Our target is the sulfurtransferase TusA from Alphaproteobacteria, a member of a family of small proteins that help relay sulfur inside bacterial cells. The chain we work with may be one domain of it.

Target sequence: MINKIHELDLLGLKCPLPVLRANKKLKEFNKNEVVHILVNDPAAPEDFKTFCETKKYKLISTKKNADHTIITIKT

Against it we set a minibinder of 76 residues, and this is where we begin.

Starting design: HLSSRHERRWARMILRRFKRLVREGEVTPDEAIREIVETFGRKARMIVRMLRRARGSRRRMIRTIDRIIRILAAMQ

This is the structural model for those sequences.
């Protein structure tokens, strides 16, 4: 099965705005699609962990780069 | 209704984050109310009603958010 891959640029947004924006956008995607979410608020990984538990998305990874964090979710 | 424990936990997380943004001047009370309404809709009518009564003052908004968090925590 080939999963579509999406990127969601949420840089510059302070929590909880990244997870709220992602919540709206992820409803547009089909199941089993991969989304790379770009954030730089250090609280965002915790927010997305809770979000995925609540909304039943799979949290694949959290990878921190020098400037931002990439949170990867499967819908 | 925020009927599940997971939904109440998520609501408390969102509210704690908005409290910080309101305290720091990053969002106005009206902006925070708009985002909460968009996020929770009818599930959170009590929350929205309480916040709307507090929208004229940053300090009242912060106190009201704290009260709502305590209410949600008590519901388990």
């Amino acid at each position: 099965m080939i999963n579509k891959i999406h990127e969601l640029d949420l840089l510059g947004l302070k929590c909880p705005l990244p997870v709220l924006r992602a919540n709206k956008k992820l409803k547009e995607f089909n199941k089993n699609e991969v989304v790379h979410i770009l954030v730089n608020d250090p609280a965002a990984p915790e927010d997305f962990k809770t979000f995925c538990e609540t909304k039943k998305y799979k949290l694949i990874s959290t990878k921190k780069n020098a400037d931002h964090t990439i949170i990867t979710i499967k819908t | 209704h925020l009927s599940s424990r997971h939904e109440r936990r998520w609501a408390r997380m969102i509210l704690r984050r908005f409290k910080r943004l309101v305290r720091e001047g990053e969002v106005t009370p009206d902006e925070a109310i708009r985002e909460i309404v968009e996020t929770f809709g009818r599930k959170a009518r009590m929350i929205v009603r309480m916040l709307r009564r507090a929208r004229g003052s940053r300090r009242r908004m912060i106190r009201t958010i704290d009260r709502i968090i305590r209410i949600l925590a008590a519901m388990q």

How does this design sit? Most of its contacts come from its first helix, which lies across two regions of the target: the stretch K14 to K24 and the stretch D47 to K56. Near the start of that helix, binder W10 covers the target's L20, T50, F51, T54 and K55, while binder R9 pairs with the target's E53. Further along, I14 and F18 rest on the target's P16 and L20, and R17 pairs with its E46 and D47. In the loop that follows, binder E26 meets the target's K14. On the second helix, E38 pairs with the target's K24. Notice the pattern: greasy side chains in the middle, charged ones around them.

Every structure here is modelled, and every effect on binding comes from a computed interface score, not from an experiment. We change the binder, compare each variant with the best design so far, which we call the reference, and keep a mutation only if it is predicted to do better.

## Trial 1: W10M

What does W10M do to binding? It is predicted to improve it, and the variant becomes the reference. W10, early in the first helix, spreads over five target residues; M10 keeps only F51 and T54. So why would fewer contacts score better? The contacts don't tell us. All we can say is that a smaller, still greasy side chain is tolerated here.

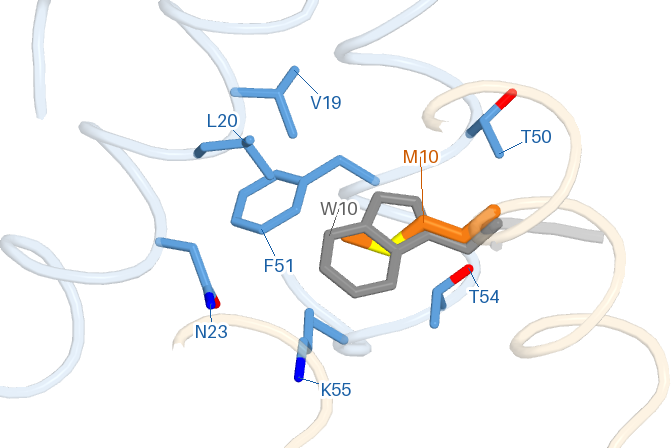
Close-up of W10M, with the old side chain in gray, the new one in orange and target residues, including L20, F51 and T54, in blue. Only one of the repeated predictions is pictured each time, with dashes for its possible hydrogen bonds; the text counts only contacts that most of the models share.

## Trial 2: H6D with E38D

Does the variant carrying both H6D and E38D lose affinity for the target? No, it is predicted to gain affinity, and both mutations are carried forward. At the start of the first helix, H6 touches the target's T54 and hydrogen-bonds to it through its own backbone. D6 still touches T54 and adds a salt bridge to the target's K56. On the second helix, D38 keeps the salt bridge that E38 makes with the target's K24. The new pairing of opposite charges at K56 may help, but the two mutations came together, so neither can claim the gain.

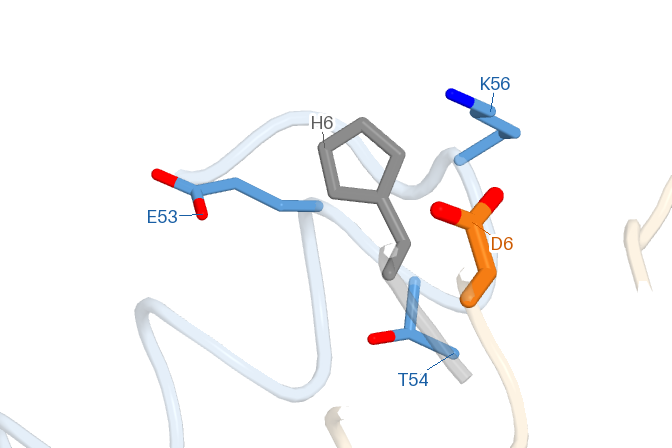
Close-up of H6D beside the target's E53, T54 and K56.

## Trial 3: D6V with I14L

Is binding lower or higher after D6V and I14L together? Much lower, by prediction, so the reference stays. In the reference, D6 pairs with the target's K56, and I14, mid-helix, rests on the target's P16 and L20. The model cannot place this variant reliably, so its new contacts can't be read. Valine carries no charge to offer K56, which may contribute, but the pair leaves the blame undivided.

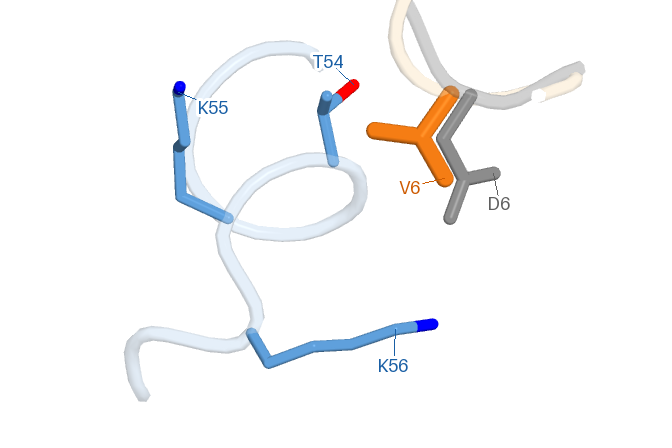
Close-up of D6V, laid onto the earlier design's pose, near the target's T54, K55 and K56.

## Trial 4: E26P

And E26P, what is its effect? Binding is predicted to suffer badly, and the mutation is dropped. E26 sits in the loop after the first helix, where it lies against the target's K14 and forms a salt bridge with it. P26 makes no lasting contact with the target. The likely reason is simple: proline's side chain has no charge with which to hold a lysine.

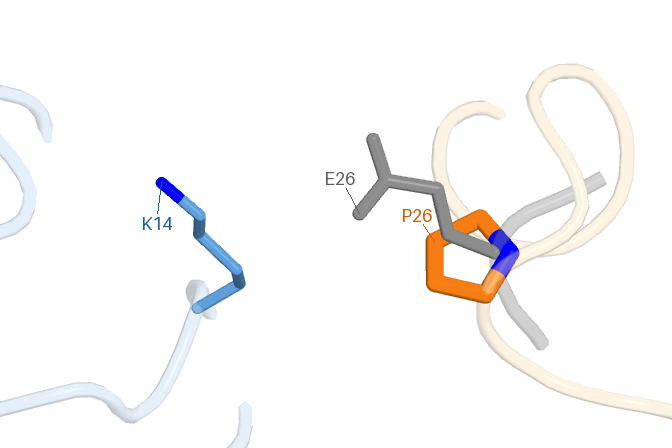
Close-up of E26P beside the target's K14.

## Trial 5: R17G

Does the R17G variant lose affinity? No, it is predicted to gain affinity, and it becomes the reference. That should surprise us. R17, in the first helix, lies against the target's C15, P16 and D47 and forms salt bridges with E46 and D47; G17 only grazes C15 and P16. Yet the neighbors gain: binder M13 reaches the target's V19, F18 reaches L17, and E35 pairs with K24. Perhaps removing a bulky side chain lets the others settle closer, though the contacts don't prove it.

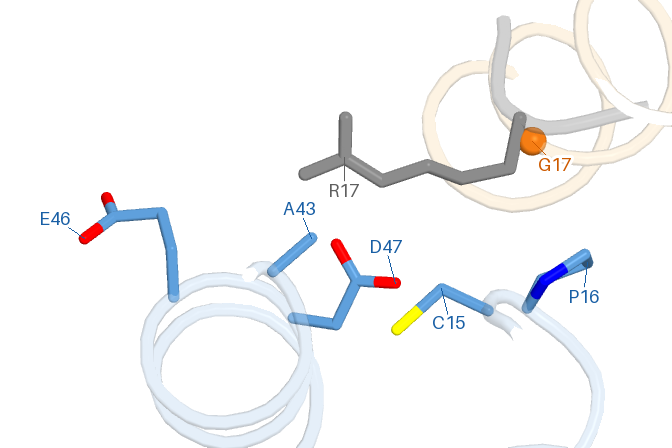
Close-up of R17G near the target's C15, P16, E46 and D47.

## Trial 6: E26A with E35F

With E26A and E35F made together, is binding lower or higher? Far lower, the prediction says, and the reference holds. A26 loses the loop's contact and salt bridge with the target's K14. On the second helix, F35 still covers the target's L17 and L20, as E35 does, but its salt bridge with K24 is gone, and so is the one from binder D38. Binder R20 gains a hydrogen bond to the backbone of C15. Lost charge pairing is a plausible cause, but we can't divide it between the two mutations.

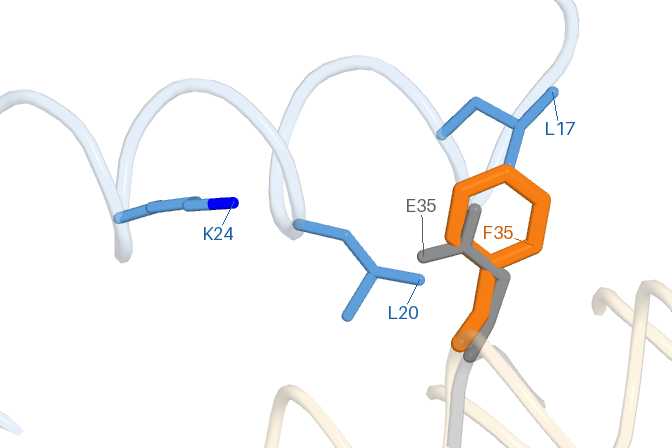
Close-up of E35F beside the target's L17, L20 and K24.

## Trial 7: D38M

How does D38M affect binding? It is predicted to weaken it, so the mutation is not kept. D38, on the second helix, holds the target's K24 through a salt bridge. M38 finds no lasting contact, and binder E35 loses its own salt bridge to K24 as well. Methionine has neither the charge nor the polarity to engage a lysine's charged end, which probably explains the loss.

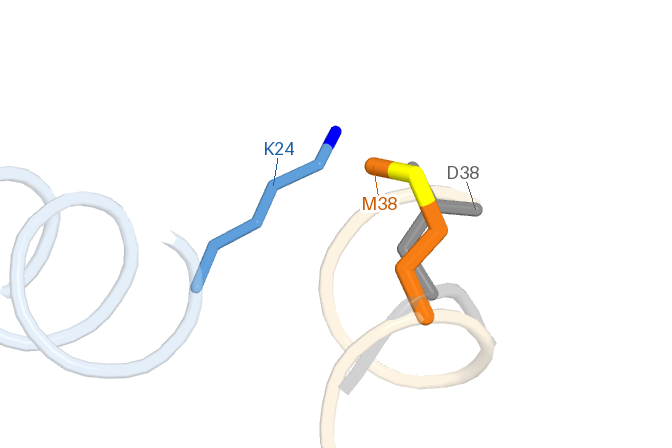
Close-up of D38M beside the target's K24.

## Trial 8: E35P

Does the E35P variant lose affinity for the target? Yes, a loss is predicted, and the reference is unchanged. E35, on the second helix, rests on the target's L17 and L20 and pairs with K24. P35 merely brushes L20, and binder D38 also lets go of K24. Proline fits poorly within a helix, so a local disturbance could account for both losses.

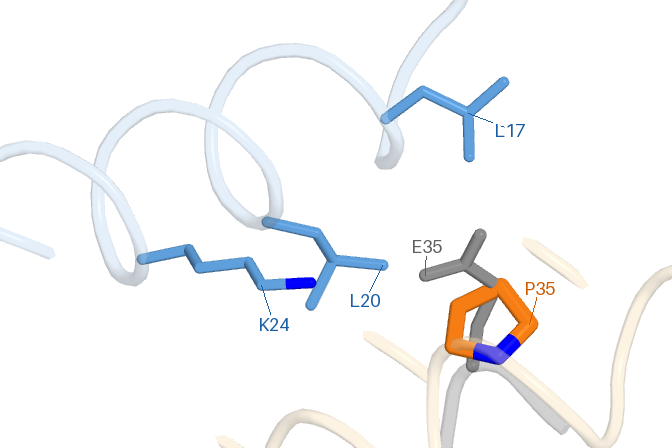
Close-up of E35P beside the target's L17, L20 and K24.

## Trial 9: L21N

Is binding lower or higher after L21N? Much lower, as predicted, and the mutation is set aside. L21, late in the first helix, lies against the target's K14 and P16. N21 gives that up for a hydrogen bond to the backbone of C15, and binder R20 gains one there too. So two new hydrogen bonds accompany a worse result! The inference is that this spot rewards a greasy side chain more than a polar one.

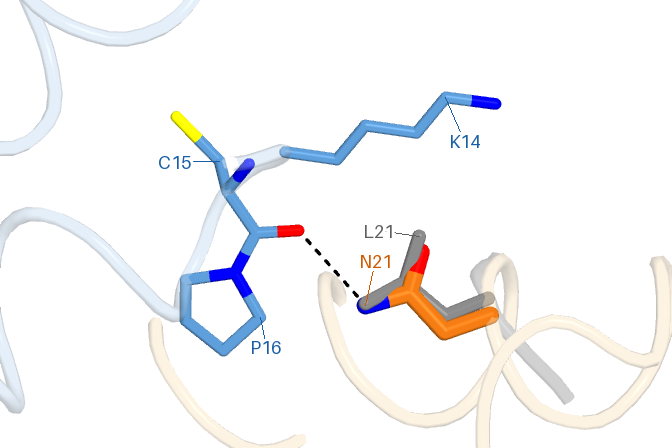
Close-up of L21N near the target's K14, C15 and P16.

## Trial 10: D6R with M10P

What happens to binding when D6R and M10P are made together? It is predicted to suffer severely, and neither is kept. In the reference, D6 pairs with the target's K56, and M10 covers F51, T54 and K55. The model offers no trustworthy placement for the variant, so we can't read its contacts. Arginine would bring positive charge towards a lysine, and that may hurt, but M10P changed at the same time and could be as much to blame.

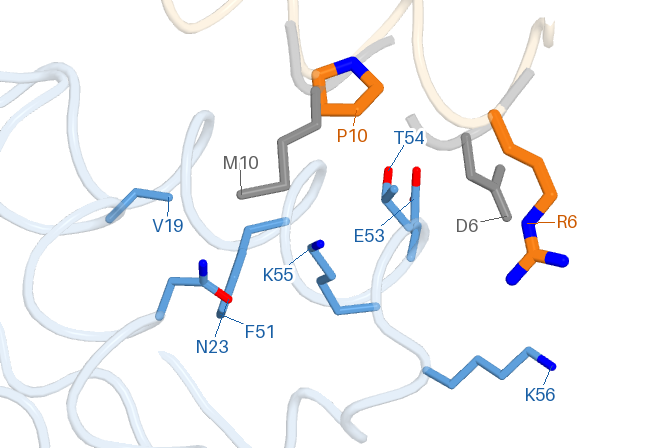
Close-up of D6R and M10P among target residues including F51, T54, K55 and K56.

## Trial 11: M10F

Does M10F cost the binder affinity? No, affinity is predicted to rise, and F10 enters the reference. M10 already covers the target's F51, T54 and K55; F10 keeps all three and adds V19. Binder E35 loses its salt bridge with K24 along the way. The wider greasy contact of an aromatic ring probably helps, though W10 at the outset reminds us that more contact isn't always better.

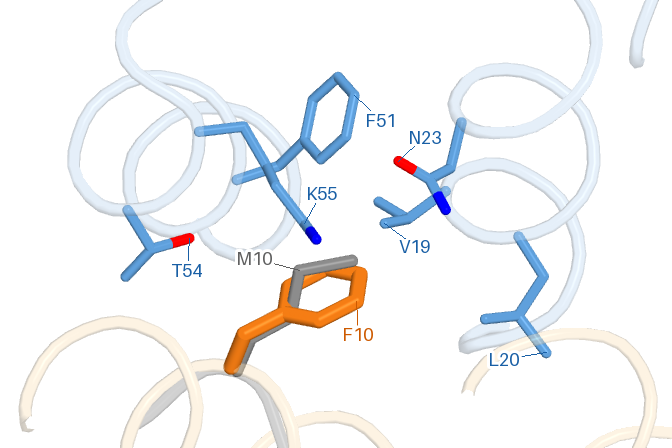
Close-up of M10F near the target's V19, F51, T54 and K55.

## Trial 12: D6H

Is binding lower or higher after D6H? Far lower, on the model's account, so D6 remains. D6 touches the target's T54 and pairs with K56. H6 only skims E53, T54 and K56, and binder R9 loses its contact with T54. Histidine lacks aspartate's negative charge, so losing the attraction to K56 is the likely reason.

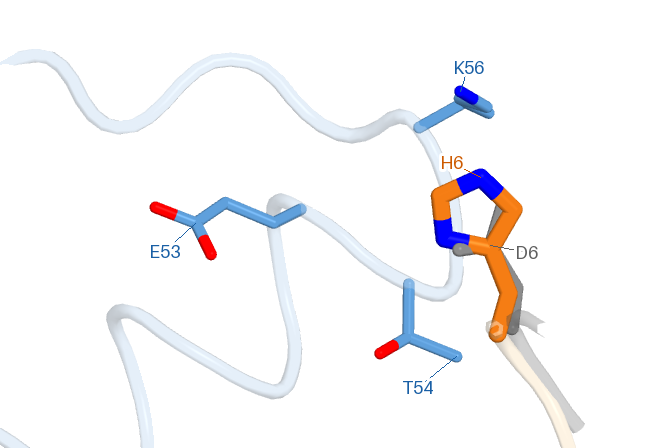
Close-up of D6H beside the target's E53, T54 and K56.

## Trial 13: E35H

What is the effect of E35H? Binding is predicted to be essentially unaltered, and the reference is kept. E35 now rests on the target's L17 and pairs with R21. H35 gives up that salt bridge but covers both L17 and L20. The extra contact may offset the lost charge pairing.

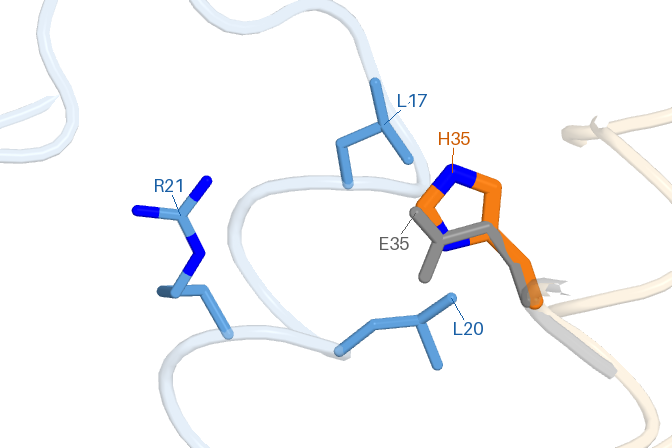
Close-up of E35H beside the target's L17, L20 and R21.

## Trial 14: E35D

Does E35D, which keeps the negative charge, lose affinity? Yes, a loss is predicted, and E35 stays. D35 only lightly meets the target's L17 and L20, and the salt bridge with R21 disappears. Aspartate is one carbon shorter than glutamate, so reach seems to matter here as well as charge.

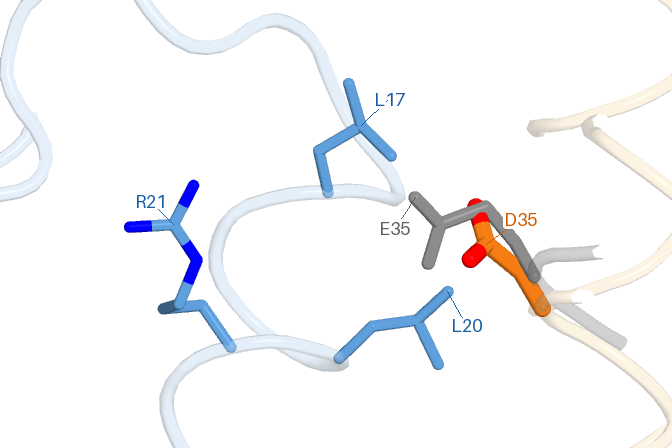
Close-up of E35D beside the target's L17, L20 and R21.

## Trial 15: F18Y

Is binding lower or higher after F18Y? Much lower, in the prediction, and F18 stays. F18, in the first helix, lies against the target's P16, L17 and L20; Y18 keeps only L20. The whole pose shifts: binder D6 leaves T54 and K56 and ends up near E53, a like charge, while F10 gains T50. Tyrosine's added hydroxyl is probably unwelcome against such a greasy surface.

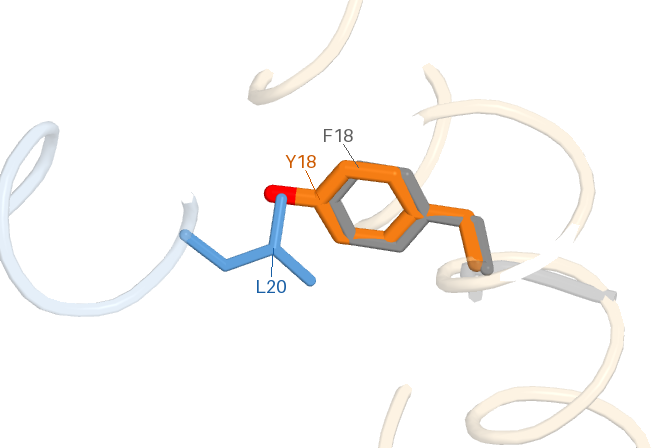
Close-up of F18Y beside the target's L20, with the old binder laid onto the new pose.

## Trial 16: F10T

And what does F10T do? Binding is predicted to suffer greatly, and F10 is retained. T10 swaps contact with the target's V19, F51, T54 and K55 for a single hydrogen bond to T54, and binder R9 loses its touch on T54. A small, polar side chain likely can't replace the greasy cover.

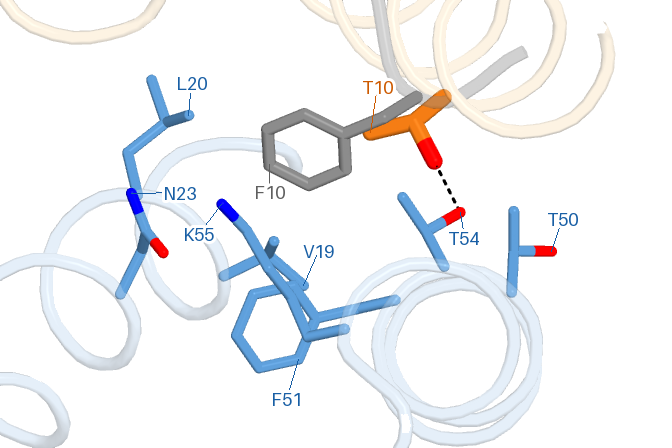
Close-up of F10T near the target's V19, F51, T54 and K55.

## Trial 17: D38Q

Does D38Q lose affinity for the target? No, affinity is predicted to be preserved, and with no gain to carry forward, D38 stays. The salt bridge with the target's K24 becomes a hydrogen bond to the same residue. It appears that a polar partner for K24 is enough, charged or not.

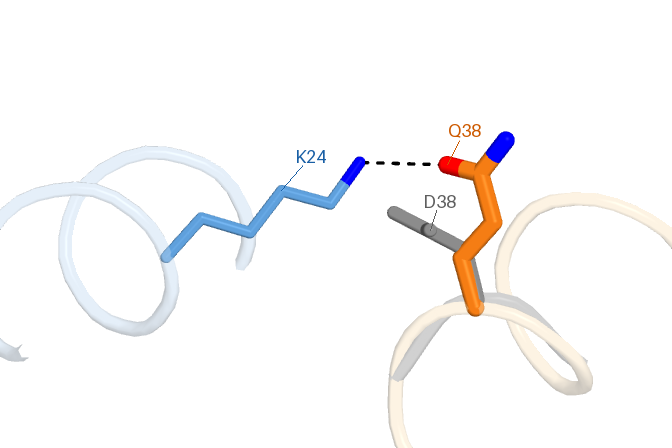
Close-up of D38Q beside the target's K24.

## Trial 18: D6T

Is binding lower or higher after D6T? Far lower, by prediction, so D6 is kept. T6 still touches the target's T54, but the salt bridge with K56 is gone, and binder R9 again loses T54. Since T6 keeps its own contact with T54, the missing negative charge is the likelier culprit.

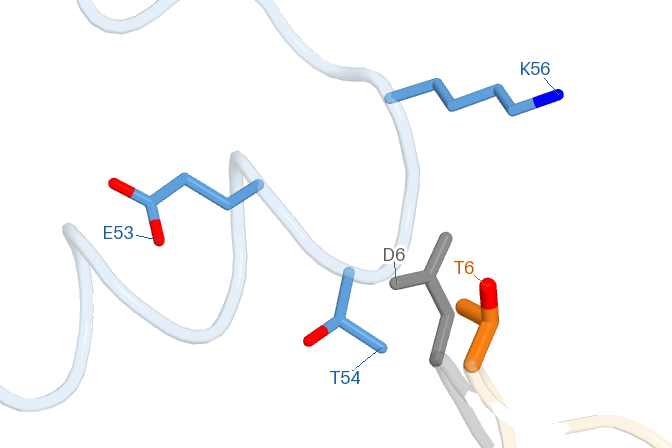
Close-up of D6T beside the target's E53, T54 and K56.

## What the target wants

Which design comes out on top? The reference set by M10F was never displaced. It differs from the starting design by H6D, W10F, R17G and E38D, and is predicted to bind far better.

Final design: HLSSRDERRFARMILRGFKRLVREGEVTPDEAIREIVDTFGRKARMIVRMLRRARGSRRRMIRTIDRIIRILAAMQ

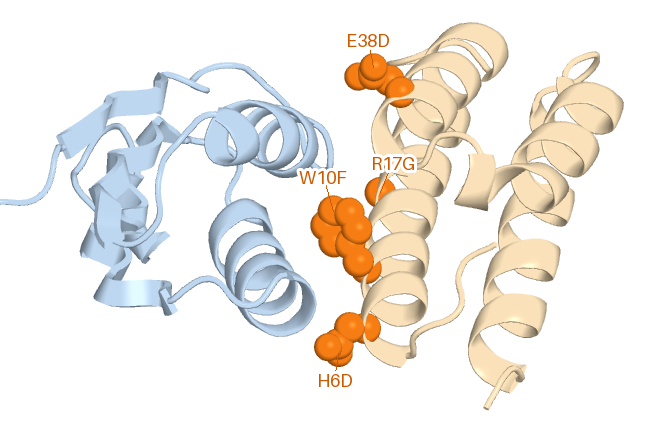
The whole final complex, with the target in pale blue, the binder in pale orange and the side chains that differ from the start as orange spheres.

So what do the predictions favor? First, a greasy ridge along the first helix. Position 10 wants a large hydrophobic side chain, with phenylalanine the best tried, against the target's V19, F51, T54 and K55; threonine fails there. Position 18 wants phenylalanine without a hydroxyl, and position 21 prefers leucine to asparagine. I14 also sits on this ridge, but it was changed only alongside D6, so its own importance stays open.

Second, charge at the edges. Position 6 favors aspartate, facing the target's K56: threonine and histidine each fared far worse alone, and valine and arginine did so in company. In the loop, E26 should keep its hold on K14; proline there is strongly disfavored, and alanine failed only in a pair. Position 38 needs a polar partner for K24, either aspartate or glutamine, but not methionine.

Third, position 35 needs reach. Glutamate and histidine score alike, while aspartate and proline fall short; phenylalanine was tried only together with E26A, so it remains undecided.

Last, don't assume every contact pays. Glycine at 17 is preferred to an arginine with two salt bridges, and the contacts don't fully explain why.